Engineer: The target is the anti-sigma factor antagonist from Brevibacillus.

Target sequence: MDLLIQTTSLETEHRVVLGGDIDAFTAPKVKETLMSLVTKPDINHITVDLEAVEYMDSTGIGIFIGIMKECFQRNRTFEVHKMSPRVERLFRITGLYDHIAIRKGESE

Starting minibinder: NPNYQVTLFEKFNPKGEAKYTTILRGQTHHFENADAMADFVIASQQSDDEDTVYEAIMLSEFIASIFEARGEHPKVVARLKEGVRKAKARLAQ

The two are predicted to dock like this:
């Protein structure tokens, strides 16, 4: 199983594209990557694209909870884009969905 | 700072070994490992083209910050930081 991390920085925005599985084995790299971006002093906005994420477990959810809390403490905005139905269900079951700004694209 | 975009793409195999892709001056570059990527970026820090030097510095700092946060590739981090220090000193003169 390959882990894909694409990290882009532009002005005050960081965009992260993740792919593969996010579980106990891959989570440390994902966590440390996201934390290194969130803690930068000049960042206003963090976007995470999950379109290519095939699987996520409770370890993965814990990372997003931690990142959301860190963004809140630092007055940064945090969005999650393009969750698969399976990942979205996990976010909803754990209650995280209601605390994260989510973008699904245009609706009108 | 100029409106530069810096990107690092990482593909990790099941053994945790990574291949890298970066963009410099609008060109995509692929590397089989972190040392090869560092060689390229450090050479770009020494370019005669000032815009290339500025982008290489920003890319180097970005890569180093990510690797350092993960405790990965400490020799690469050291090489990138030393190159940035030298490049910034040259630009200041």
């Amino acid at each position: 199983m390959d882990l894909l991390i694409q990290t882009t920085s532009l002005e005050t925005e960081h965009r992260v594209v993740l792919g593969g599985d996010i579980d106990a084995f891959t989570a440390p790299k994902v966590k440390e990557t996201l934390m290194s971006l969130v803690t930068k002093p000049d960042i206003n906005h963090i976007t995470v694209d999950l379109e290519a994420v095939e699987y996520m477990d409770s370890t993965g959810i814990g990372i997003f909870i931690g990142i959301m809390k860190e963004c809140f403490q630092r007055n940064r905005t945090f969005e999650v884009h393009k969750m698969s139905p399976r990942v979205e269900r996990l976010f909803r079951i754990t209650g995280l969905y209601d605390h994260i700004a989510i973008r699904k694209g245009e609706s009108e | 700072n100029p409106n530069y975009q810096v990107t690092l793409f990482e593909k990790f195999n099941p053994k945790g070994e990574a291949k890298y892709t970066t963009i410099l001056r609008g060109q995509t570059h692929h590397f089989e490992n972190a040392d090869a990527m560092a060689d390229f970026v450090i050479a770009s820090q020494q370019s005669d083209d000032e815009d290339t030097v500025y982008e290489a510095i920003m890319l180097s700092e970005f890569i180093a910050s990510i690797f350092e946060a993960r405790g990965e590739h400490p020799k690469v981090v050291a090489r990138l930081k030393e190159g940035v220090r030298k490049a910034k000193a040259r630009l200041a003169q």

Every structure and binding outcome here comes from prediction, not measurement.

In the binder's first strand, Phe12 makes a backbone hydrogen bond with target Leu3 and rests against Leu3, Ile5 and Lys29. Does phenylalanine 12 to leucine favour or disfavour binding?

Analyst: It disfavours predicted binding, so the starting design remains the parent. Leu12 keeps the other contacts but loses target Ile5, probably because it lacks the ring's reach.

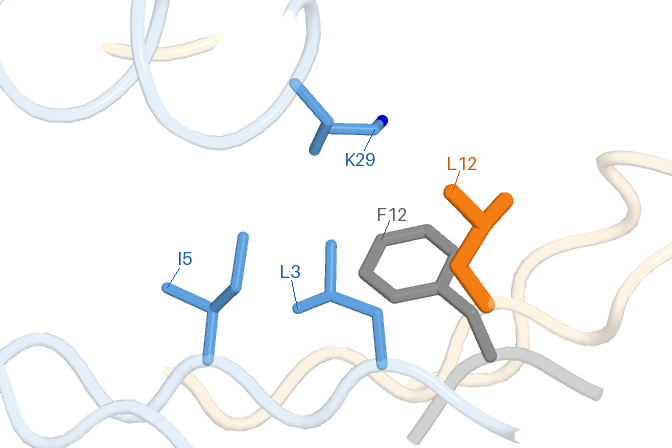
Phenylalanine 12 to leucine, with the old side chain gray, the new one orange, and target Leu3, Ile5 and Lys29 blue. These views use one predicted model apiece and draw its polar contacts as dashes; only those that persist from model to model count as bonds in the text.

Engineer: Binder loop residue Tyr4 grazes target Ser9 and Leu10, while strand residue Glu10 pairs backbones with target Ile5. Predict how tyrosine 4 to phenylalanine plus glutamate 10 to tryptophan affects complex formation.

Analyst: Formation is predicted to be strongly disfavoured. No reliable bound arrangement emerges, and the two mutations' effects cannot be separated.

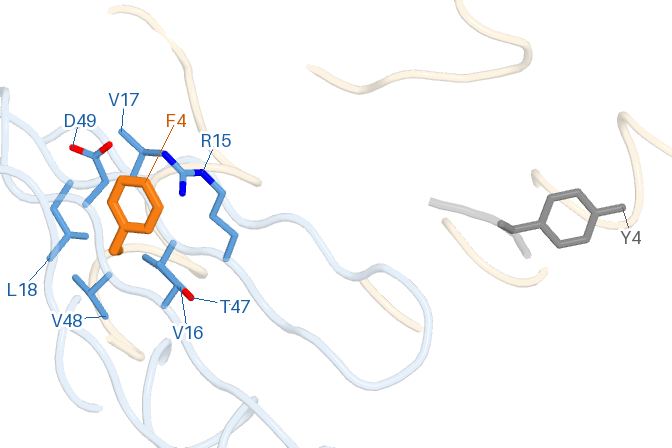
Tyrosine 4 to phenylalanine, overlaid on the parent's pose, with target residues including Arg15, Val17 and Asp49.

Engineer: Binder Val6 pairs backbones with target Ser9 and lies against it, and Ile66, in the binder's second helix, touches target Thr7. Does valine 6 to serine with isoleucine 66 to leucine undermine the parent?

Analyst: No, it is predicted to keep pace, though neither mutation is carried forward. Ser6 keeps only the backbone bond, and Leu66 brushes target Thr7 and Ser36. Looser packing seems tolerable here.

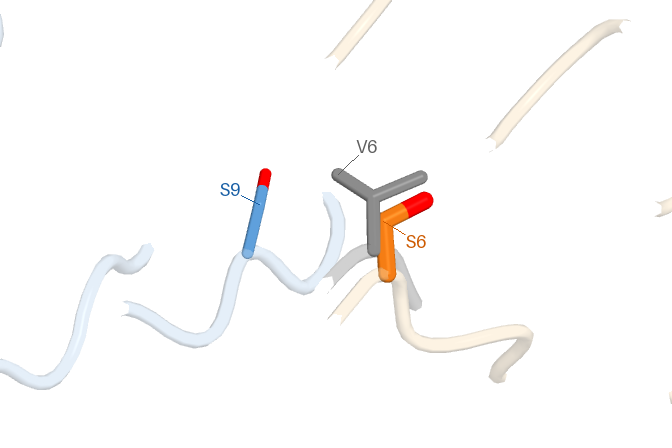
Valine 6 to serine, with target Ser9.

Engineer: Is complex formation favoured or disfavoured by glutamate 10 to arginine alone, where the binder's backbone bonds to target Ile5?

Analyst: Heavily disfavoured in the prediction, with no dependable placement of the binder. Arginine could make the same backbone bond, so the charge reversal may be responsible.

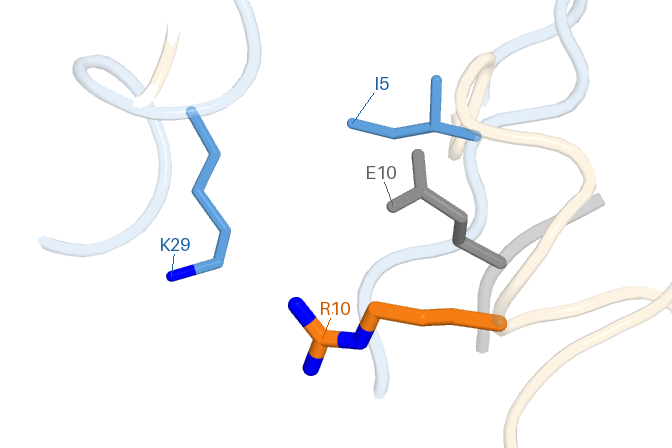
Glutamate 10 to arginine, overlaid on the parent's pose, with target Ile5 and Lys29.

Engineer: Judge glutamate 10 to lysine, at that same position opposite target Ile5. Does binding drop?

Analyst: Yes, predicted binding drops sharply, and the bound geometry is uncertain. Glutamate's negative charge may suit this part of the target, though its backbone contact doesn't explain the preference.

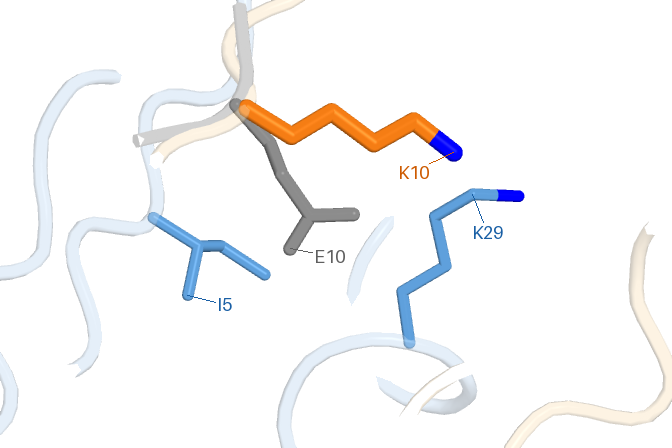
Glutamate 10 to lysine, overlaid on the parent's pose, with target Ile5 and Lys29.

Engineer: Binder strand residue Thr7 touches target Gln6 and hydrogen bonds to target Thr8. What would you anticipate from threonine 7 to arginine, together with glutamate 10 to leucine opposite target Ile5?

Analyst: A steep decline in predicted binding, with no trustworthy complex. That fits a need for Glu10, but replacing binder Thr7 could also contribute.

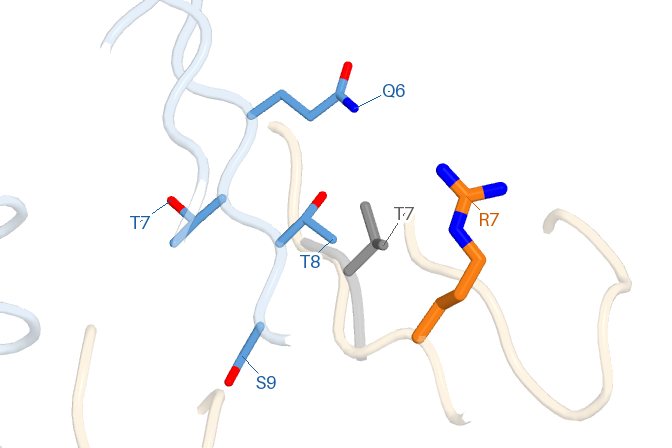
Threonine 7 to arginine, overlaid on the parent's pose, with target Gln6 through Ser9.

Engineer: Binder Phe12 meets target Leu3, Ile5 and Lys29, while Phe62, in the second helix, meets target Thr7, Ser9 and Leu37. Does phenylalanine 12 to histidine with phenylalanine 62 to alanine favour binding?

Analyst: It greatly disfavours modelled binding. His12 keeps its backbone bond but packs only against target Lys29. Ala62 has no lasting contact, and binder Val6 stops packing against target Ser9. Lost hydrophobic contact is the likely cost, though each mutation's share is unknown.

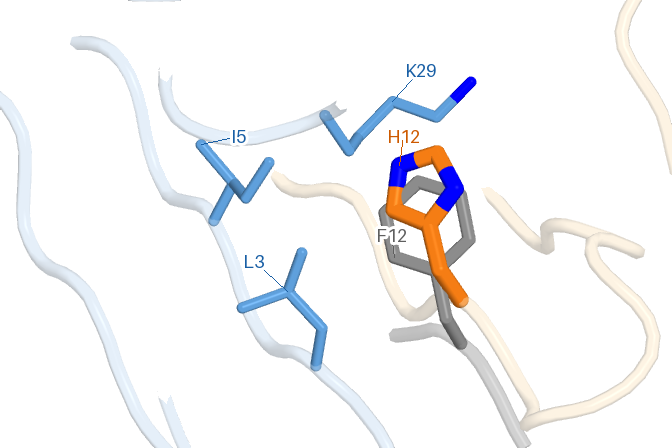
Phenylalanine 12 to histidine, with target Leu3, Ile5 and Lys29.

Engineer: Binder Val6 and Phe12 pair with the backbone of target Ser9 and Leu3, respectively. Predict the outcome of valine 6 to histidine plus phenylalanine 12 to proline.

Analyst: Complex formation is predicted to be much less favourable, with no clear docking position. Proline lacks a backbone amide hydrogen and could disrupt strand pairing, although the histidine may matter too.

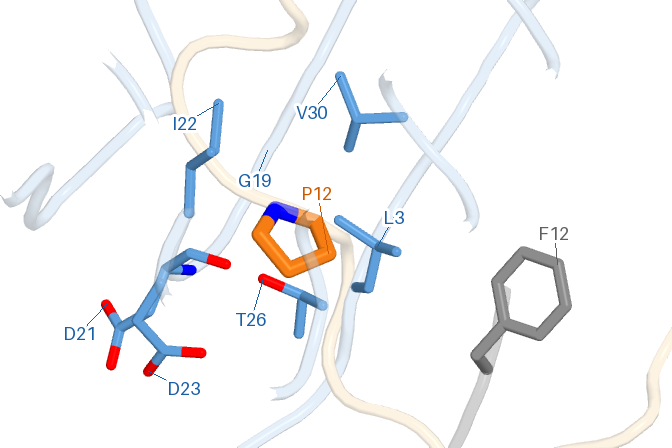
Phenylalanine 12 to proline, overlaid on the parent's pose, with target residues including Leu3, Ile22 and Val30.

Engineer: Take phenylalanine 12 to arginine and phenylalanine 62 to glutamate, replacing rings whose contacts include target Ile5 and Leu37, respectively. Does that undermine the parent?

Analyst: Yes, it severely undermines predicted binding, leaving no credible complex. Burying charges against those hydrophobic side chains would plausibly be costly.

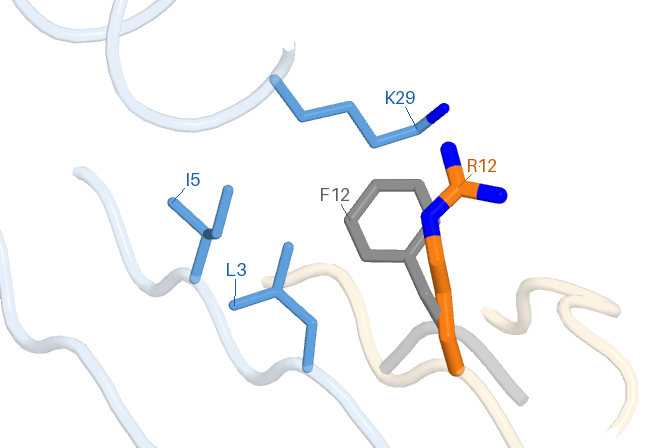
Phenylalanine 12 to arginine, overlaid on the parent's pose, with target Leu3, Ile5 and Lys29.

Engineer: Binder strand residue Phe9 lies against target Leu4 and Gln6, beside Glu10's backbone bond to target Ile5. Is formation favoured by phenylalanine 9 to isoleucine with glutamate 10 to lysine?

Analyst: It is predicted to be strongly disfavoured, and the binder cannot be placed reliably. Lys10 did this alone, so the design says little about Ile9.

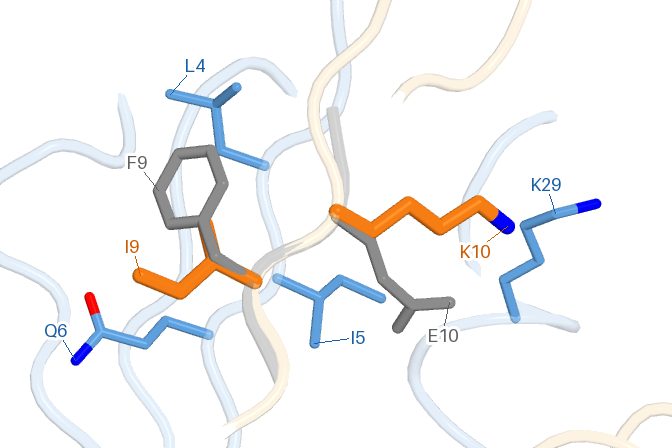
Glutamate 10 to lysine and phenylalanine 9 to isoleucine, overlaid on the parent's pose, with target Leu4, Ile5, Gln6 and Lys29.

Engineer: Binder Ala69, in the second helix, touches target Ser36, and Phe12 covers target Leu3, Ile5 and Lys29. Judge phenylalanine 12 to tyrosine with alanine 69 to methionine: does binding drop?

Analyst: Yes, computed binding drops. Tyr12 retains the ring's contacts, and Met69 reaches target Lys40 as well as Ser36, so the contacts don't explain the decline.

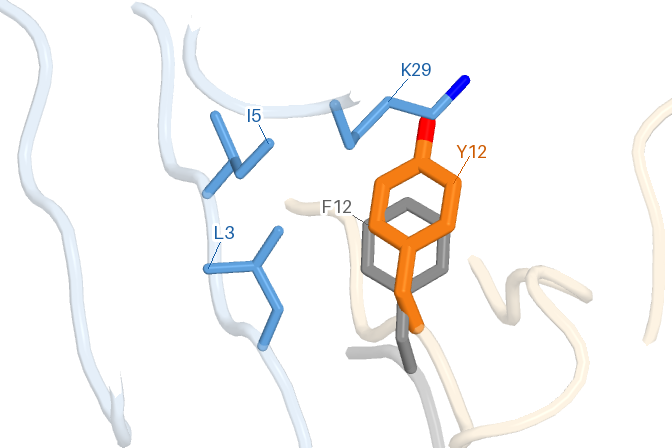
Phenylalanine 12 to tyrosine, with target Leu3, Ile5 and Lys29.

Engineer: Binder strand residue Lys11 touches target Asp2 and Leu4, forming a salt bridge with Asp2. What would you anticipate from lysine 11 to methionine?

Analyst: A large decline in expected binding, with no well-defined complex. Methionine is also long but is uncharged, suggesting that the positive charge matters in this parent.

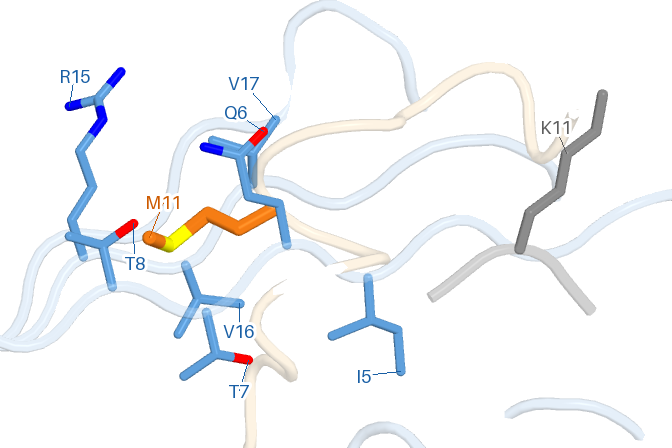
Lysine 11 to methionine, overlaid on the parent's pose, with target residues including Ile5, Gln6 and Arg15.

Engineer: Binder Pro14, in the loop after the strand, rests on target Met1. Does proline 14 to alanine favour or disfavour binding?

Analyst: It favours predicted binding, and this design becomes the parent. Ala14 only skims target Met1 and Asp2, while binder Ser65 gains a hydrogen bond to target Lys40. A more flexible loop may let the binder settle better.

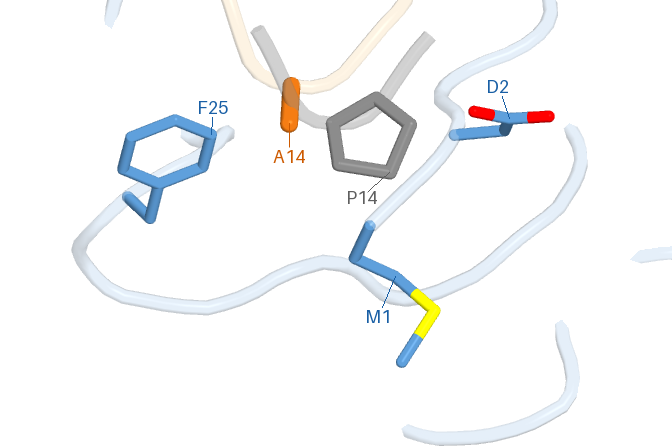
Proline 14 to alanine, with target Met1, Asp2 and Phe25.

Engineer: Binder Phe9 touches target Leu4 and Gln6, and Ser65, in the second helix, has that bond to Lys40. Predict the outcome of phenylalanine 9 to glutamine with serine 65 to glycine.

Analyst: Complex formation is predicted to be favoured, and both mutations join Ala14 in the parent. Gln9 keeps both contacts and adds a hydrogen bond to target Gln6, while Gly65 has no persistent contact. A polar partner may suit Gln6, but neither mutation can be credited alone.

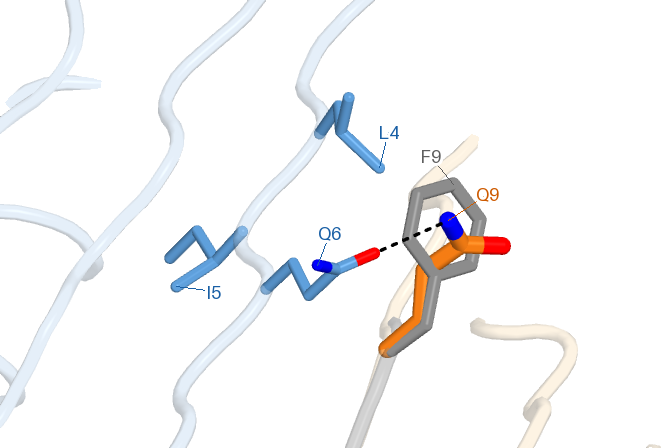
Phenylalanine 9 to glutamine, with target Leu4, Ile5 and Gln6.

Engineer: Binder Tyr4 grazes target Ser9 and Leu10, and Val6 both pairs with and leans on that serine. Does tyrosine 4 to lysine plus valine 6 to glycine undermine the new parent?

Analyst: Yes, it undermines predicted binding. Lys4 keeps the glancing contacts, Gly6 keeps only the backbone bond, and binder Gln5 loses target Thr8. A like-charge approach between binder Arg70 and target Lys29 also disappears, apparently without compensating. Glycine may loosen the strand more than serine did, though its effect isn't isolated.

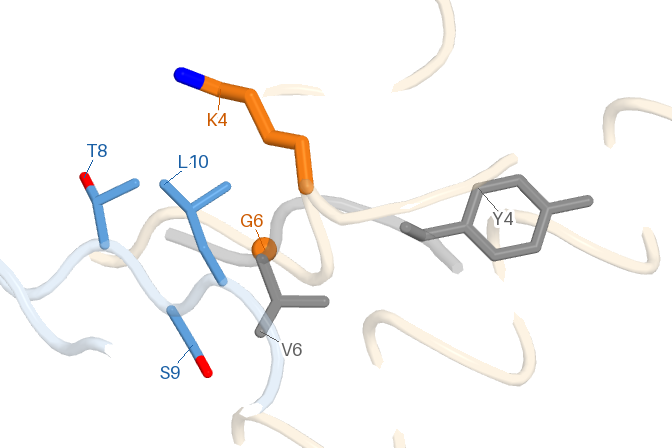
Valine 6 to glycine and tyrosine 4 to lysine, with target Thr8, Ser9 and Leu10.

Engineer: Binder Phe12 still covers target Leu3, Ile5 and Lys29. In this parent, is formation favoured or disfavoured by phenylalanine 12 to leucine?

Analyst: Disfavoured, the prediction says. Leu12 adds a backbone bond to target Asp2 but again loses Ile5, and binder Gln5 loses target Leu10. The repeat suggests that the ring's reach matters.

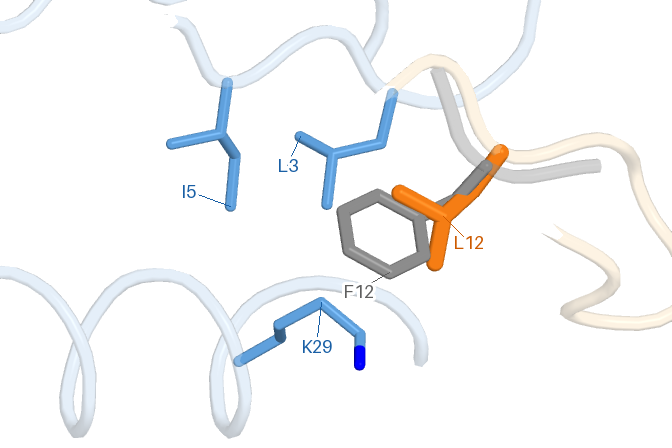
Phenylalanine 12 to leucine, with target Leu3, Ile5 and Lys29.

Engineer: Binder Ile66 meets target Thr7 from the second helix. Judge isoleucine 66 to valine: does binding drop?

Analyst: No, predicted binding holds about steady, and the parent is kept. The shorter Val66 makes no consistent target contact, so that packing probably contributes little.

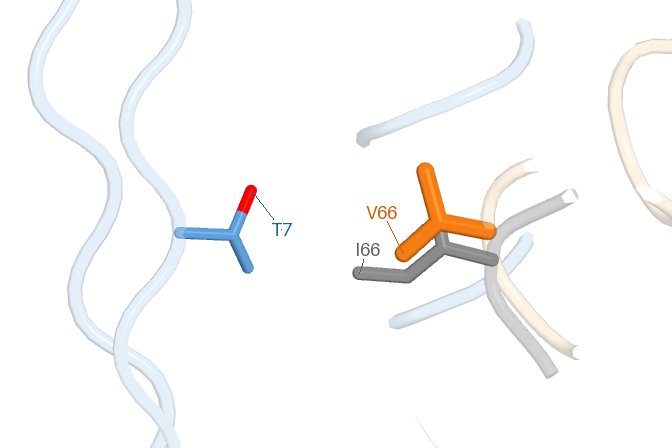
Isoleucine 66 to valine, with target Thr7.

Engineer: Which design ranks best overall?

Analyst: The one carrying proline 14 to alanine, phenylalanine 9 to glutamine and serine 65 to glycine. Its predicted binding is far better than the starting design's, and its interface is modelled with confidence.

Its sequence: NPNYQVTLQEKFNAKGEAKYTTILRGQTHHFENADAMADFVIASQQSDDEDTVYEAIMLSEFIAGIFEARGEHPKVVARLKEGVRKAKARLAQ

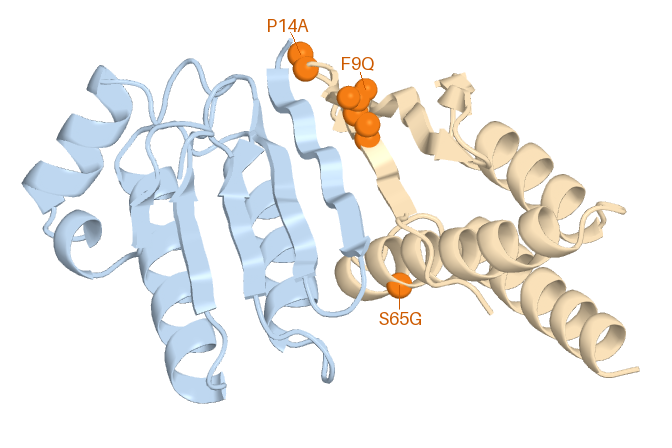
The whole complex, with the target pale blue, the binder pale orange and side chains that differ from the start as orange spheres.

Engineer: What does this target want from a binder?

Analyst: The predictions favour a strand whose positions 6, 8, 10 and 12 pair backbones with target Ser9, Thr7, Ile5 and Leu3. Along it, they prefer Phe12 reaching target Ile5, glutamate at 10 and lysine at 11, although the best design lacks Lys11's salt bridge. They also favour alanine at 14 and, in combination with Gly65, a glutamine at 9 that hydrogen bonds to target Gln6.

Beside the strand, binder Phe62 covers target Thr7 and Ser9, Arg70 bonds to target Thr33, and Glu72 forms a salt bridge with target Lys29, though none is varied alone. Binder position 66 appears to tolerate other aliphatic side chains.

The predictions argue against a positive charge at 10, methionine at 11 and leucine at 12. Less certainly, since these come in pairs of mutations, they warn against proline or glycine in the strand and against small or charged replacements for the rings at 12 and 62.